Biochemist: The target is the bacterial NAD(P)H-dependent oxidoreductase subunit E: MTADIFDVNKILKKYEYKDSSLIPILQEVQKLNEEKYISEEMAKYIAAEMKISKTRIYEVITFFSALNDKPKGKYFIQLCNSTVCEITDKDLIENALVSELGIQVGETSQDKMFTLEYTPCFGACDVSPAMRVNKVVYGNLTESKIKSIVSKLRGDTHE

The starting design is a 63-residue minibinder: GSYELYMIAKRRKQLISHIKLLENIDEKNENYEEYMYNYKQAKKELEELDKMEKELLRKEAQQ

Co-folded model of the target and the binder:
């Protein structure tokens, strides 16, 4: 499902088409669709309306982890892959997620419920091992906590 | 060499562009803390690029 052009135009007008507002513009645009991303068609449209290059739009989208240029699952699960924090049991936690979700890192599940991805540090080193699901940080993870979280997410949305 | 200096200049331009966008992020933005972390990392990378450029220019001046 793609965003309506009328809704995008309202967002552009809200920010007065200012180049300096590109980040909040893109944030609001990606929220318009259920898949929470900015399609190539929409990126081209925004670039044309703001009179900036498509290259600049994608440089911004790909630099900031909060912005997406590809469809993501209903729950976007992010693992920190930074070496800045010493992460104990990182492989165990990653393997538990791969097993529970049935997908590899970088993939979206067939039912489009989950996307699993690495991300730069999101500031949760003091509760490592941690993950972020749709901006909610879950820390002090164990295999059993991961199973519980995934089960709740599946139960809340499949019923 | 000149290729390394070109790549440094290209990356610097990119980082400055991102920093300018980040300077306009409202504290109430739902992603504010993540963007401020990105800001700090971008500033740190600019400092490293300045050091790399300085070292390359010094080496060229010594030849």
């Amino acid at each position: 499902m793609t965003a309506d052009i009328f809704d995008v135009n309202k967002i552009l007008k809200k920010y007065e088409y200012k180049d300096s507002s590109l980040i909040p513009i893109l944030q609001e645009v990606q929220k318009l669709n259920e898949e929470k991303y900015i399609s190539e068609e929409m990126a081209k449209y925004i670039a044309a309306e703001m009179k900036i290059s498509k290259t600049r739009i994608y440089e911004v989208i790909t630099f900031f982890s909060a912005l997406n240029d590809k469809p993501k699952g209903k729950y976007f699960i992010q693992l920190c892959n930074s070496t800045v924090c010493e992460i104990t049991d990182k492989d165990l936690i990653e393997n538990a997620l791969v097993s529970e979700l049935g997908i590899q890192v970088g993939e979206t599940s067939q039912d489009k419920m989950f996307t699993l991805e690495y991300t730069p540090c999101f500031g949760a080193c003091d509760v490592s091992p941690a993950m972020r699901v749709n901006k909610v940080v879950y820390g002090n993870l164990t295999e059993s906590k991961i199973k519980s979280i995934v089960s709740k997410l599946r139960g809340d949305t499949h019923e | 060499g000149s290729y390394e200096l070109y790549m440094i200049a290209k990356r610097r331009k990119q980082l400055i562009s991102h920093i300018k966008l980040l300077e306009n992020i409202d504290e109430k933005n739902e992603n504010y803390e993540e963007y401020m972390y990105n800001y700090k990392q971008a500033k740190k990378e600019l400092e490293e690029l300045d050091k790399m450029e300085k070292e390359l220019l010094r080496k060229e001046a010594q030849q």

How does it sit on the target?

Structural biologist: Every structure and binding effect we discuss is predicted, and none is measured. The binder has two helices joined by a loop. From its first helix, Leu15, His18, Leu21 and Leu22 cover a largely hydrophobic target patch around Ile23, Val60, Phe63 and Phe64. In its loop, Ile25 touches target Ile23, while Asn29 and Glu30 pair with target Gln27 and Lys31. Its second helix brings Glu34, Tyr35 and Asn38 to the target loop spanning Phe64 to Ala66.

Biochemist: Trial 1 makes the binder substitutions Ile25→Val/Glu34→Ile. How does that compare with the incumbent, the best design so far?

Structural biologist: It is strongly disfavored by the calculation. Valine shortens the side chain that meets target Ile23, and isoleucine cannot reproduce the glutamate's hydrogen bond to target Ser65 or its salt bridge to Arg132. No reliable pose emerges, so neither loss can be singled out.

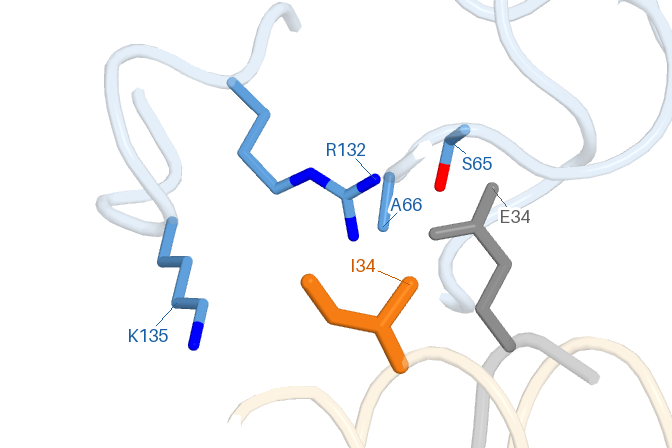
Binder Glu34→Ile near target Ser65, Ala66 and Arg132, with the old side chain gray, the new one orange and target residues blue. These views use one predicted model apiece and draw its polar contacts as dashes; the text counts only contacts that most of the models share.

Biochemist: Trial 2 is His18→Val/Asn29→Leu.

Structural biologist: The calculation has no clear preference, so the starting design stays. Valine keeps the histidine's contacts with target Phe63 and Phe64 but no longer reaches Glu59 or Val60. Leucine trades a hydrogen bond to target Gln27 for packing against Pro24, while binder Glu30 and Asn31 take up bonds to that glutamine, perhaps compensating.

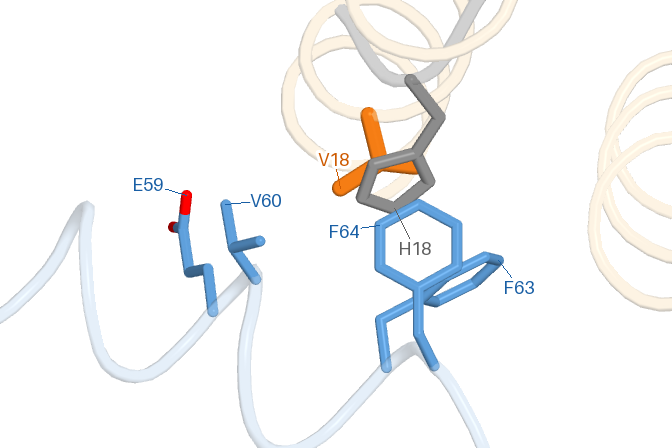
Binder His18→Val beside target Glu59, Val60, Phe63 and Phe64.

Biochemist: What about trial 3, His18→Met/Tyr35→Phe?

Structural biologist: It is favored by the calculation and becomes the incumbent. Like histidine, methionine lies against target Glu59, Val60, Phe63 and Phe64. Phenylalanine retains the tyrosine's packing with target Ile23, Gln27, Phe64 and Ala66 but gives up the hydrogen bond to Gln27, which binder Asn31 now supplies. Less polar side chains plausibly suit this greasy surface, though the pair shares the credit.

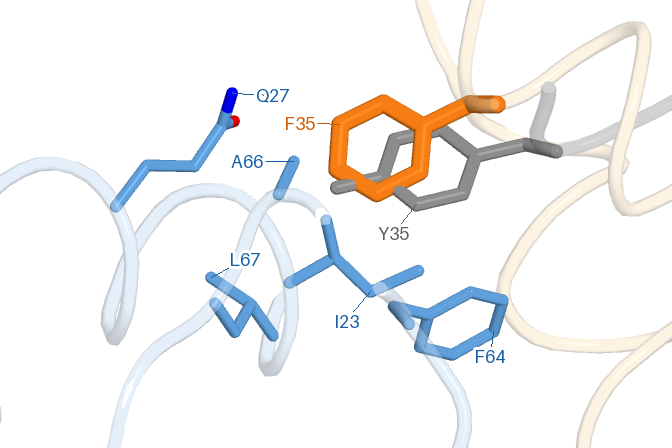
Binder Tyr35→Phe among target Ile23, Gln27, Phe64 and Ala66.

Biochemist: Trial 4 adds Asn31→His/Glu34→Met.

Structural biologist: It comes out about level and is not kept. Both new residues touch target Ala66, but the asparagine's hydrogen bond to target Gln27 disappears, as do the glutamate's to Ser65 and the Ala66 backbone. Those bonds appear dispensable here.

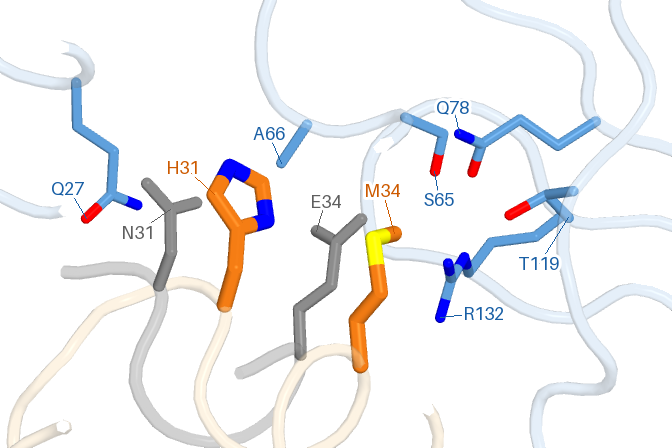
Binder Asn31→His/Glu34→Met near target Gln27, Ser65 and Ala66.

Biochemist: And trial 5, Asn31→Tyr/Asn38→Gln?

Structural biologist: The calculation is indifferent, and the incumbent stays. Tyrosine still touches target Ala66 but drops the bond to Gln27. The longer glutamine remains against target Phe64 and adds a hydrogen bond to the Phe63 backbone, while binder Leu22 loses target Ile23. Gains and losses may cancel.

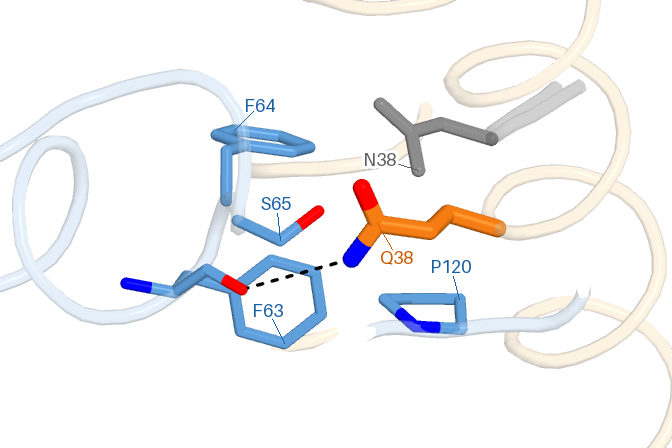
Binder Asn38→Gln beside target Phe63, Phe64 and Ser65.

Biochemist: Trial 6 is Glu30→Arg/Phe35→Lys.

Structural biologist: The calculation strongly disfavors it and cannot place the binder reliably. Arginine puts a positive charge where glutamate pairs with target Lys31, and lysine puts another where the ring meets target Ile23 and Phe64. Charge repulsion or lost hydrophobic packing could each be responsible.

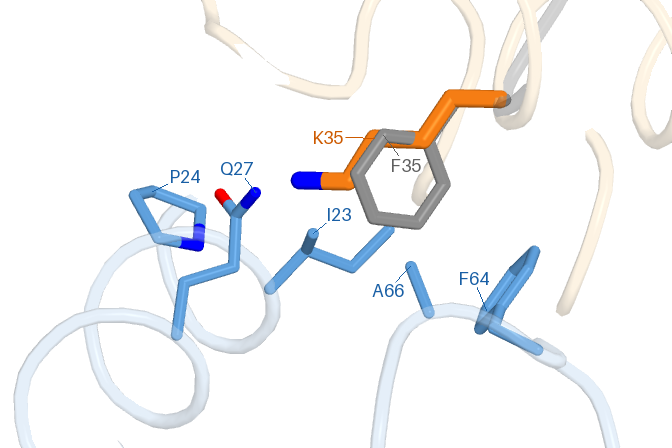
Binder Phe35→Lys, laid onto the earlier design's pose, near target Ile23, Gln27 and Phe64.

Biochemist: How does trial 7, Ile25→Leu/Glu34→Lys, fare?

Structural biologist: It roughly ties with the incumbent, which stays. Leucine only grazes target Ile23, where isoleucine packs. Lysine keeps contact with target Ala66 but loses the glutamate's hydrogen bonds, while binder Asn38 gains bonds to target Ser65. Position 34 seems not to need a negative charge.

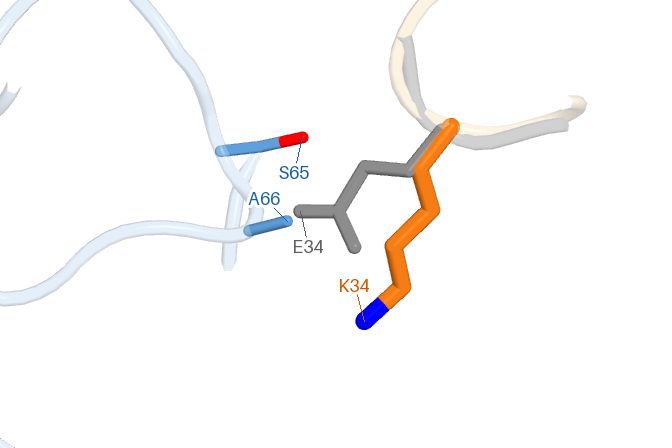
Binder Glu34→Lys near target Ser65 and Ala66, with the old binder laid onto the new pose.

Biochemist: Trial 8 is Arg11→Val/Asn29→His.

Structural biologist: It is heavily disfavored by the calculation. On the first helix, arginine only brushes target Phe63, and valine makes no lasting contact. Histidine exchanges the bond to target Gln27 for packing against Pro24, and binder Glu34 loses its bond to the target's Ala66 backbone. Leucine makes the same exchange at position 29 in trial 2 without an overall penalty, so the contacts don't explain so large a drop.

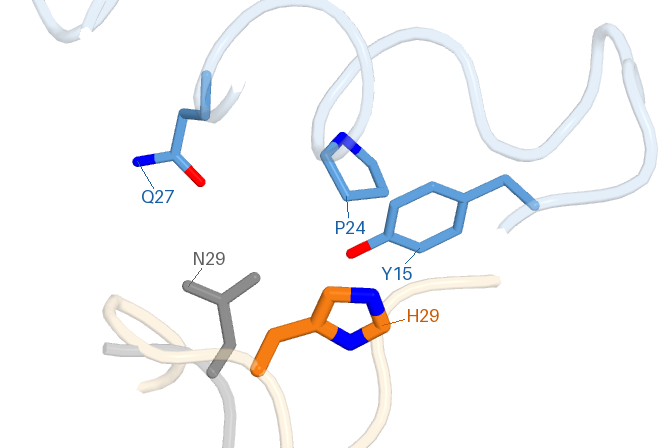
Binder Asn29→His near target Tyr15, Pro24 and Gln27.

Biochemist: What of trial 9, Asn29→His/Phe35→Thr?

Structural biologist: The calculation strongly disfavors it, and no dependable pose results. Threonine is probably too small to replace the ring between target Ile23 and Phe64. However, the histidine again replaces a partner of target Gln27 and could contribute too.

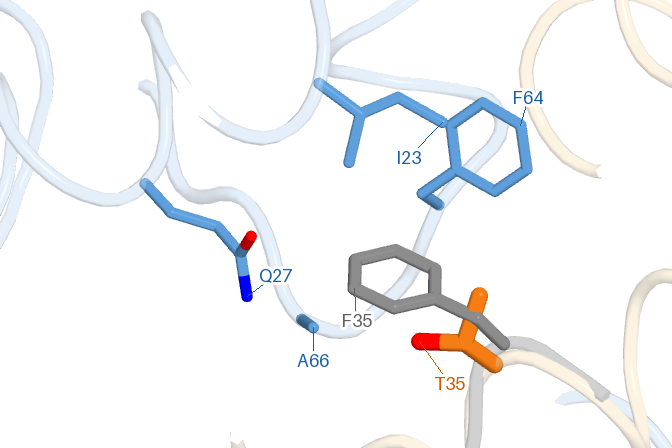
Binder Phe35→Thr, laid onto the earlier design's pose, near target Ile23, Gln27 and Phe64.

Biochemist: Trial 10 is Asn24→Ser/Phe35→Asn.

Structural biologist: It is disfavored by a wide margin. In the loop, serine settles against target Ser20, which the old residue hardly reaches. At position 35, asparagine hydrogen-bonds to target Gln27 but loses the ring's packing. The binder shifts, gaining some contacts while its Leu21 leaves target Val60. I infer that a polar bond is a poor replacement for the ring's broad nonpolar surface.

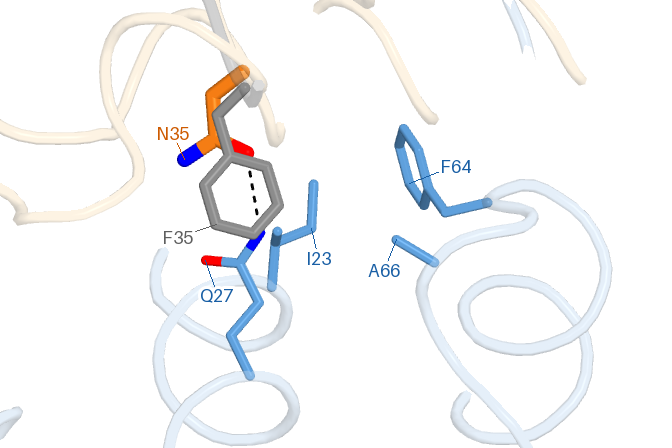
Binder Phe35→Asn among target Ile23, Gln27, Phe64 and Ala66.

Biochemist: And trial 11, Gln14→Met/Glu48→Met?

Structural biologist: The calculation favors it, and both substitutions join the incumbent. At position 14 on the first helix, glutamine only skims target Glu59, whereas methionine rests against Phe63, a good match for a flexible, sulfur-containing chain. Binder Glu34 meanwhile loses its hydrogen bonds. Position 48 on the second helix has no persistent target contact before or after, so the new packing is the likelier explanation, though it isn't isolated.

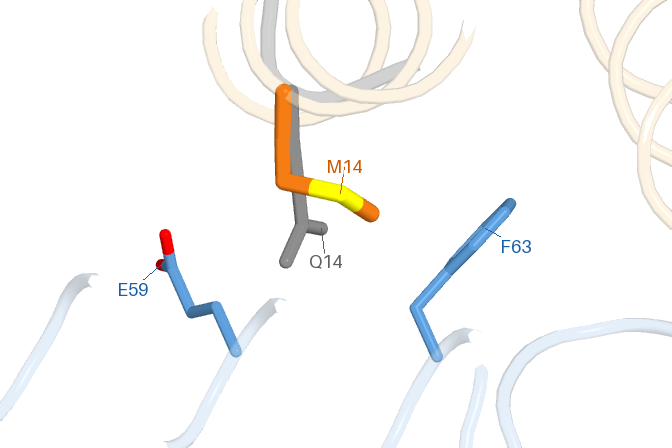
Binder Gln14→Met near target Glu59 and Phe63, with the old binder laid onto the new pose.

Biochemist: Trial 12 is Phe35→Tyr/Tyr37→Phe.

Structural biologist: It is disfavored by the calculation. The restored hydroxyl bonds to target Gln27, but the ring's packing on that glutamine goes, along with binder Asn31's bond to it. Position 37 moves from no stable contact to grazing target Cys121. The hydroxyl may merely displace another partner without repaying the cost of shedding water.

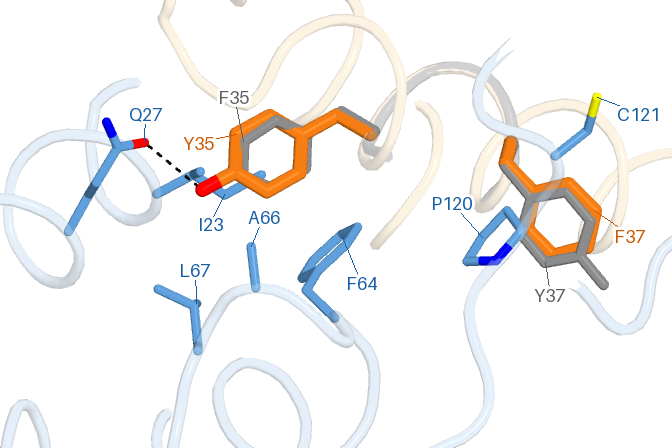
Binder Phe35→Tyr/Tyr37→Phe near target Gln27, Phe64 and Cys121, with the old binder laid onto the new pose.

Biochemist: What happens in trial 13, Ser17→Tyr/Glu34→Ser?

Structural biologist: It is neither favored nor disfavored, so the incumbent stands. On the first helix, tyrosine replaces a hydrogen bond to target Arg56 with packing against it. At position 34, serine bonds to target Ser65, which the glutamate now scarcely touches. These exposed-looking positions seem to accept alternatives.

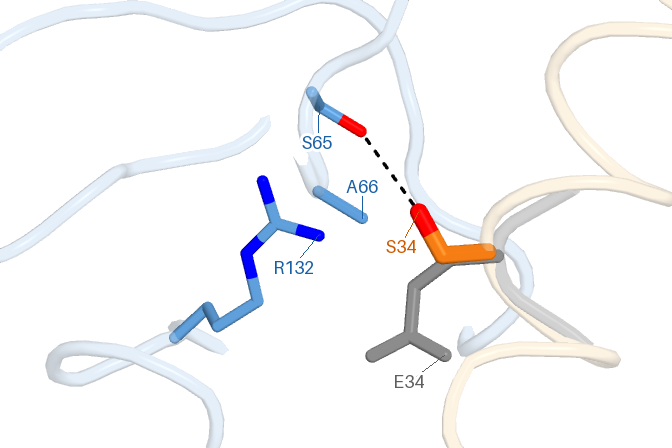
Binder Glu34→Ser near target Ser65, Ala66 and Arg132, with the old binder laid onto the new pose.

Biochemist: Trial 14 is Leu21→Phe/Glu34→Tyr.

Structural biologist: The calculation disfavors it. Phenylalanine keeps target Ile23 and Val60, loses Ser20, and reaches the target's Leu22 and Arg56. Tyrosine adds packing and hydrogen bonds along the target loop. Yet binder Leu22 loses target Ile23, and binder Asn31 and Phe35 lose target Ala66. The bulkier rings may gain contacts at their neighbors' expense.

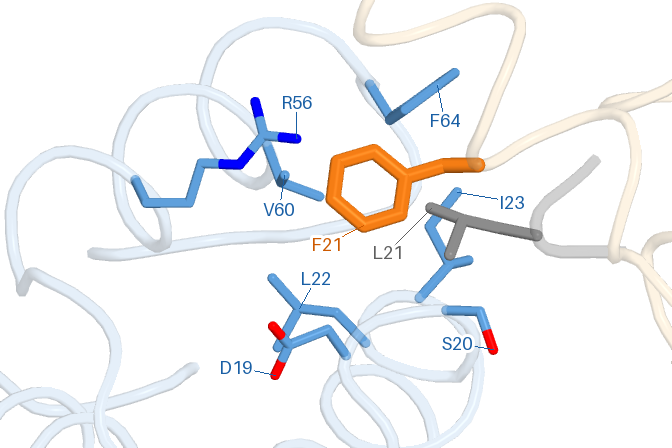
Binder Leu21→Phe among target Ser20, Leu22, Ile23, Arg56 and Val60.

Biochemist: And trial 15, Glu30→Ile/Leu49→Tyr?

Structural biologist: It is strongly disfavored by the calculation, with no trustworthy pose. Isoleucine cannot form the salt bridge to target Lys31, echoing trial 6. Binder Leu49 has no lasting target contact, but a tyrosine there might disturb how the second helix packs, so the cause remains uncertain.

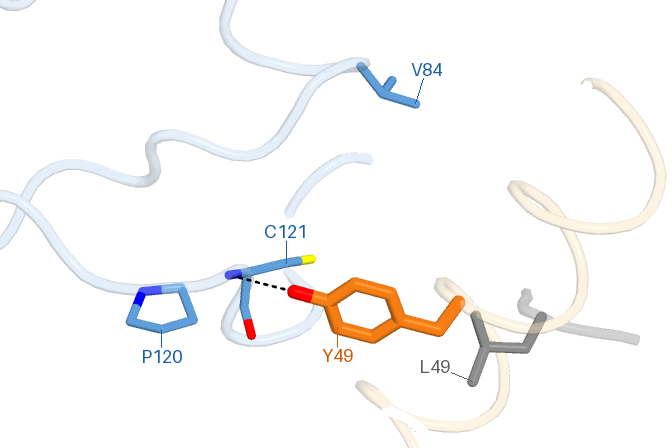
Binder Leu49→Tyr with target Val84, Pro120 and Cys121.

Biochemist: Trial 16 is Ser2→Arg/Met52→Leu.

Structural biologist: The calculation sees little difference, and neither is kept. These positions, on the first and second helices respectively, make no sustained target contact in either form, which fits the result.

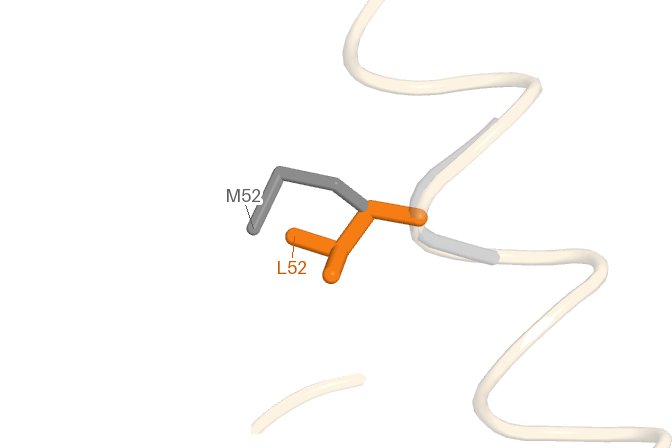
Binder Met52→Leu, with the old binder laid onto the new pose and no target residue close enough to draw.

Biochemist: What about trial 17, Met18→His/Phe35→Tyr?

Structural biologist: Undoing trial 3 is strongly disfavored by the calculation. Histidine keeps the methionine's contacts and bonds to the target's Glu59 backbone, tyrosine bonds to target Gln27, and binder Glu34 regains its bonds. However, binder Met14 loses target Phe63, and binder Asn31 loses target Gln27. The added hydrogen bonds apparently fail to make up for a poorer nonpolar fit.

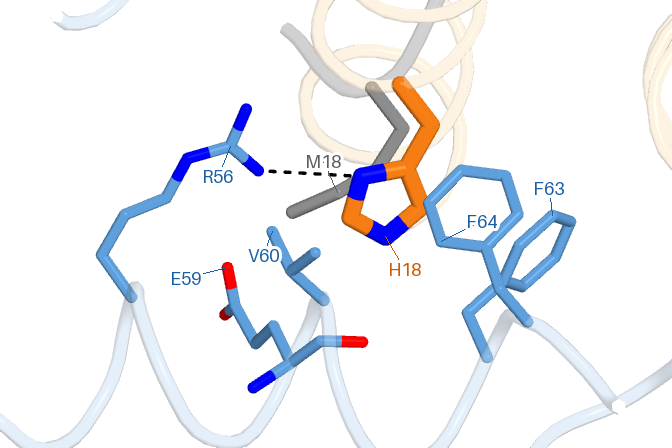
Binder Met18→His beside target Glu59, Val60, Phe63 and Phe64.

Biochemist: Trial 18 is Met18→Tyr/Glu34→Trp.

Structural biologist: The calculation heavily disfavors it. Tyrosine retains the methionine's contacts and bonds to the target's Glu59 backbone. Tryptophan reaches much further than glutamate, across target Ser65, Ala66, Thr119 and Pro120. Binder Met14 again loses target Phe63, suggesting that a ring at position 18 interferes with it, although tryptophan may carry its own cost.

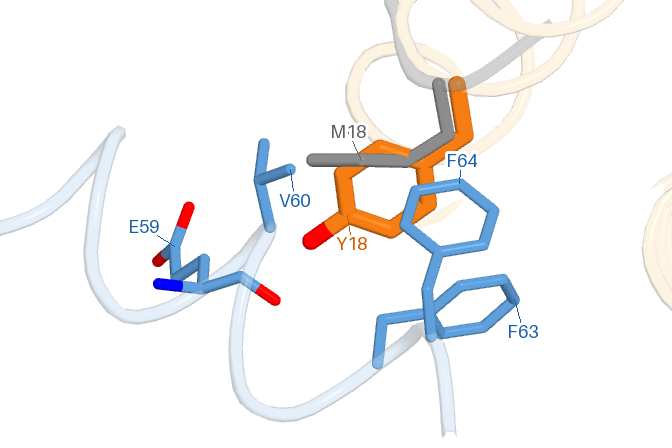
Binder Met18→Tyr beside target Glu59, Val60, Phe63 and Phe64, with the old binder laid onto the new pose.

Biochemist: Which design is best overall?

Structural biologist: The incumbent from trial 11, carrying Gln14→Met/His18→Met/Tyr35→Phe/Glu48→Met. The calculation strongly favors it over the start and predicts its interface confidently. Its sequence is: GSYELYMIAKRRKMLISMIKLLENIDEKNENYEEFMYNYKQAKKELEMLDKMEKELLRKEAQQ

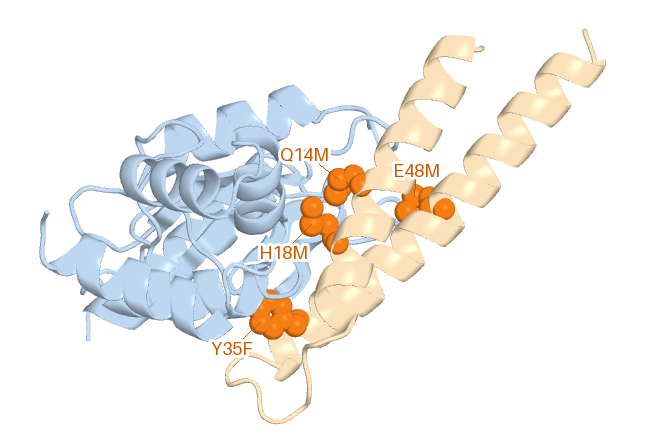
The whole final complex, with the target pale blue, the binder pale orange and side chains that differ from the start as orange spheres.

Biochemist: So what does this target want from a binder?

Structural biologist: The predictions favor well-fitted nonpolar side chains over target Ile23, Val60, Phe63 and Phe64. On the binder, that means flexible methionines at 14 and 18 and phenylalanine at 35, supported by leucines at 15, 21 and 22 and isoleucine at 25. Around that core, they favor keeping binder Glu30 opposite target Lys31. Small polar binder residues complete the rim, apparently with more latitude: Ser17 meets target Arg56, Asn29 and Asn31 meet target Gln27, and Asn38 meets target Ser65.

Because the substitutions come in pairs, individual preferences are inferences. Still, the predictions argue against charged or small polar residues at binder position 35, rings at 18 or 21, histidine at 29, and removing the acid at 30. Position 34 accepts methionine, lysine or serine, while isoleucine and large aromatics there appear only in disfavored designs. Above all, the predictions favor preserving the hydrophobic fit over adding hydrogen bonds or bulk at its expense.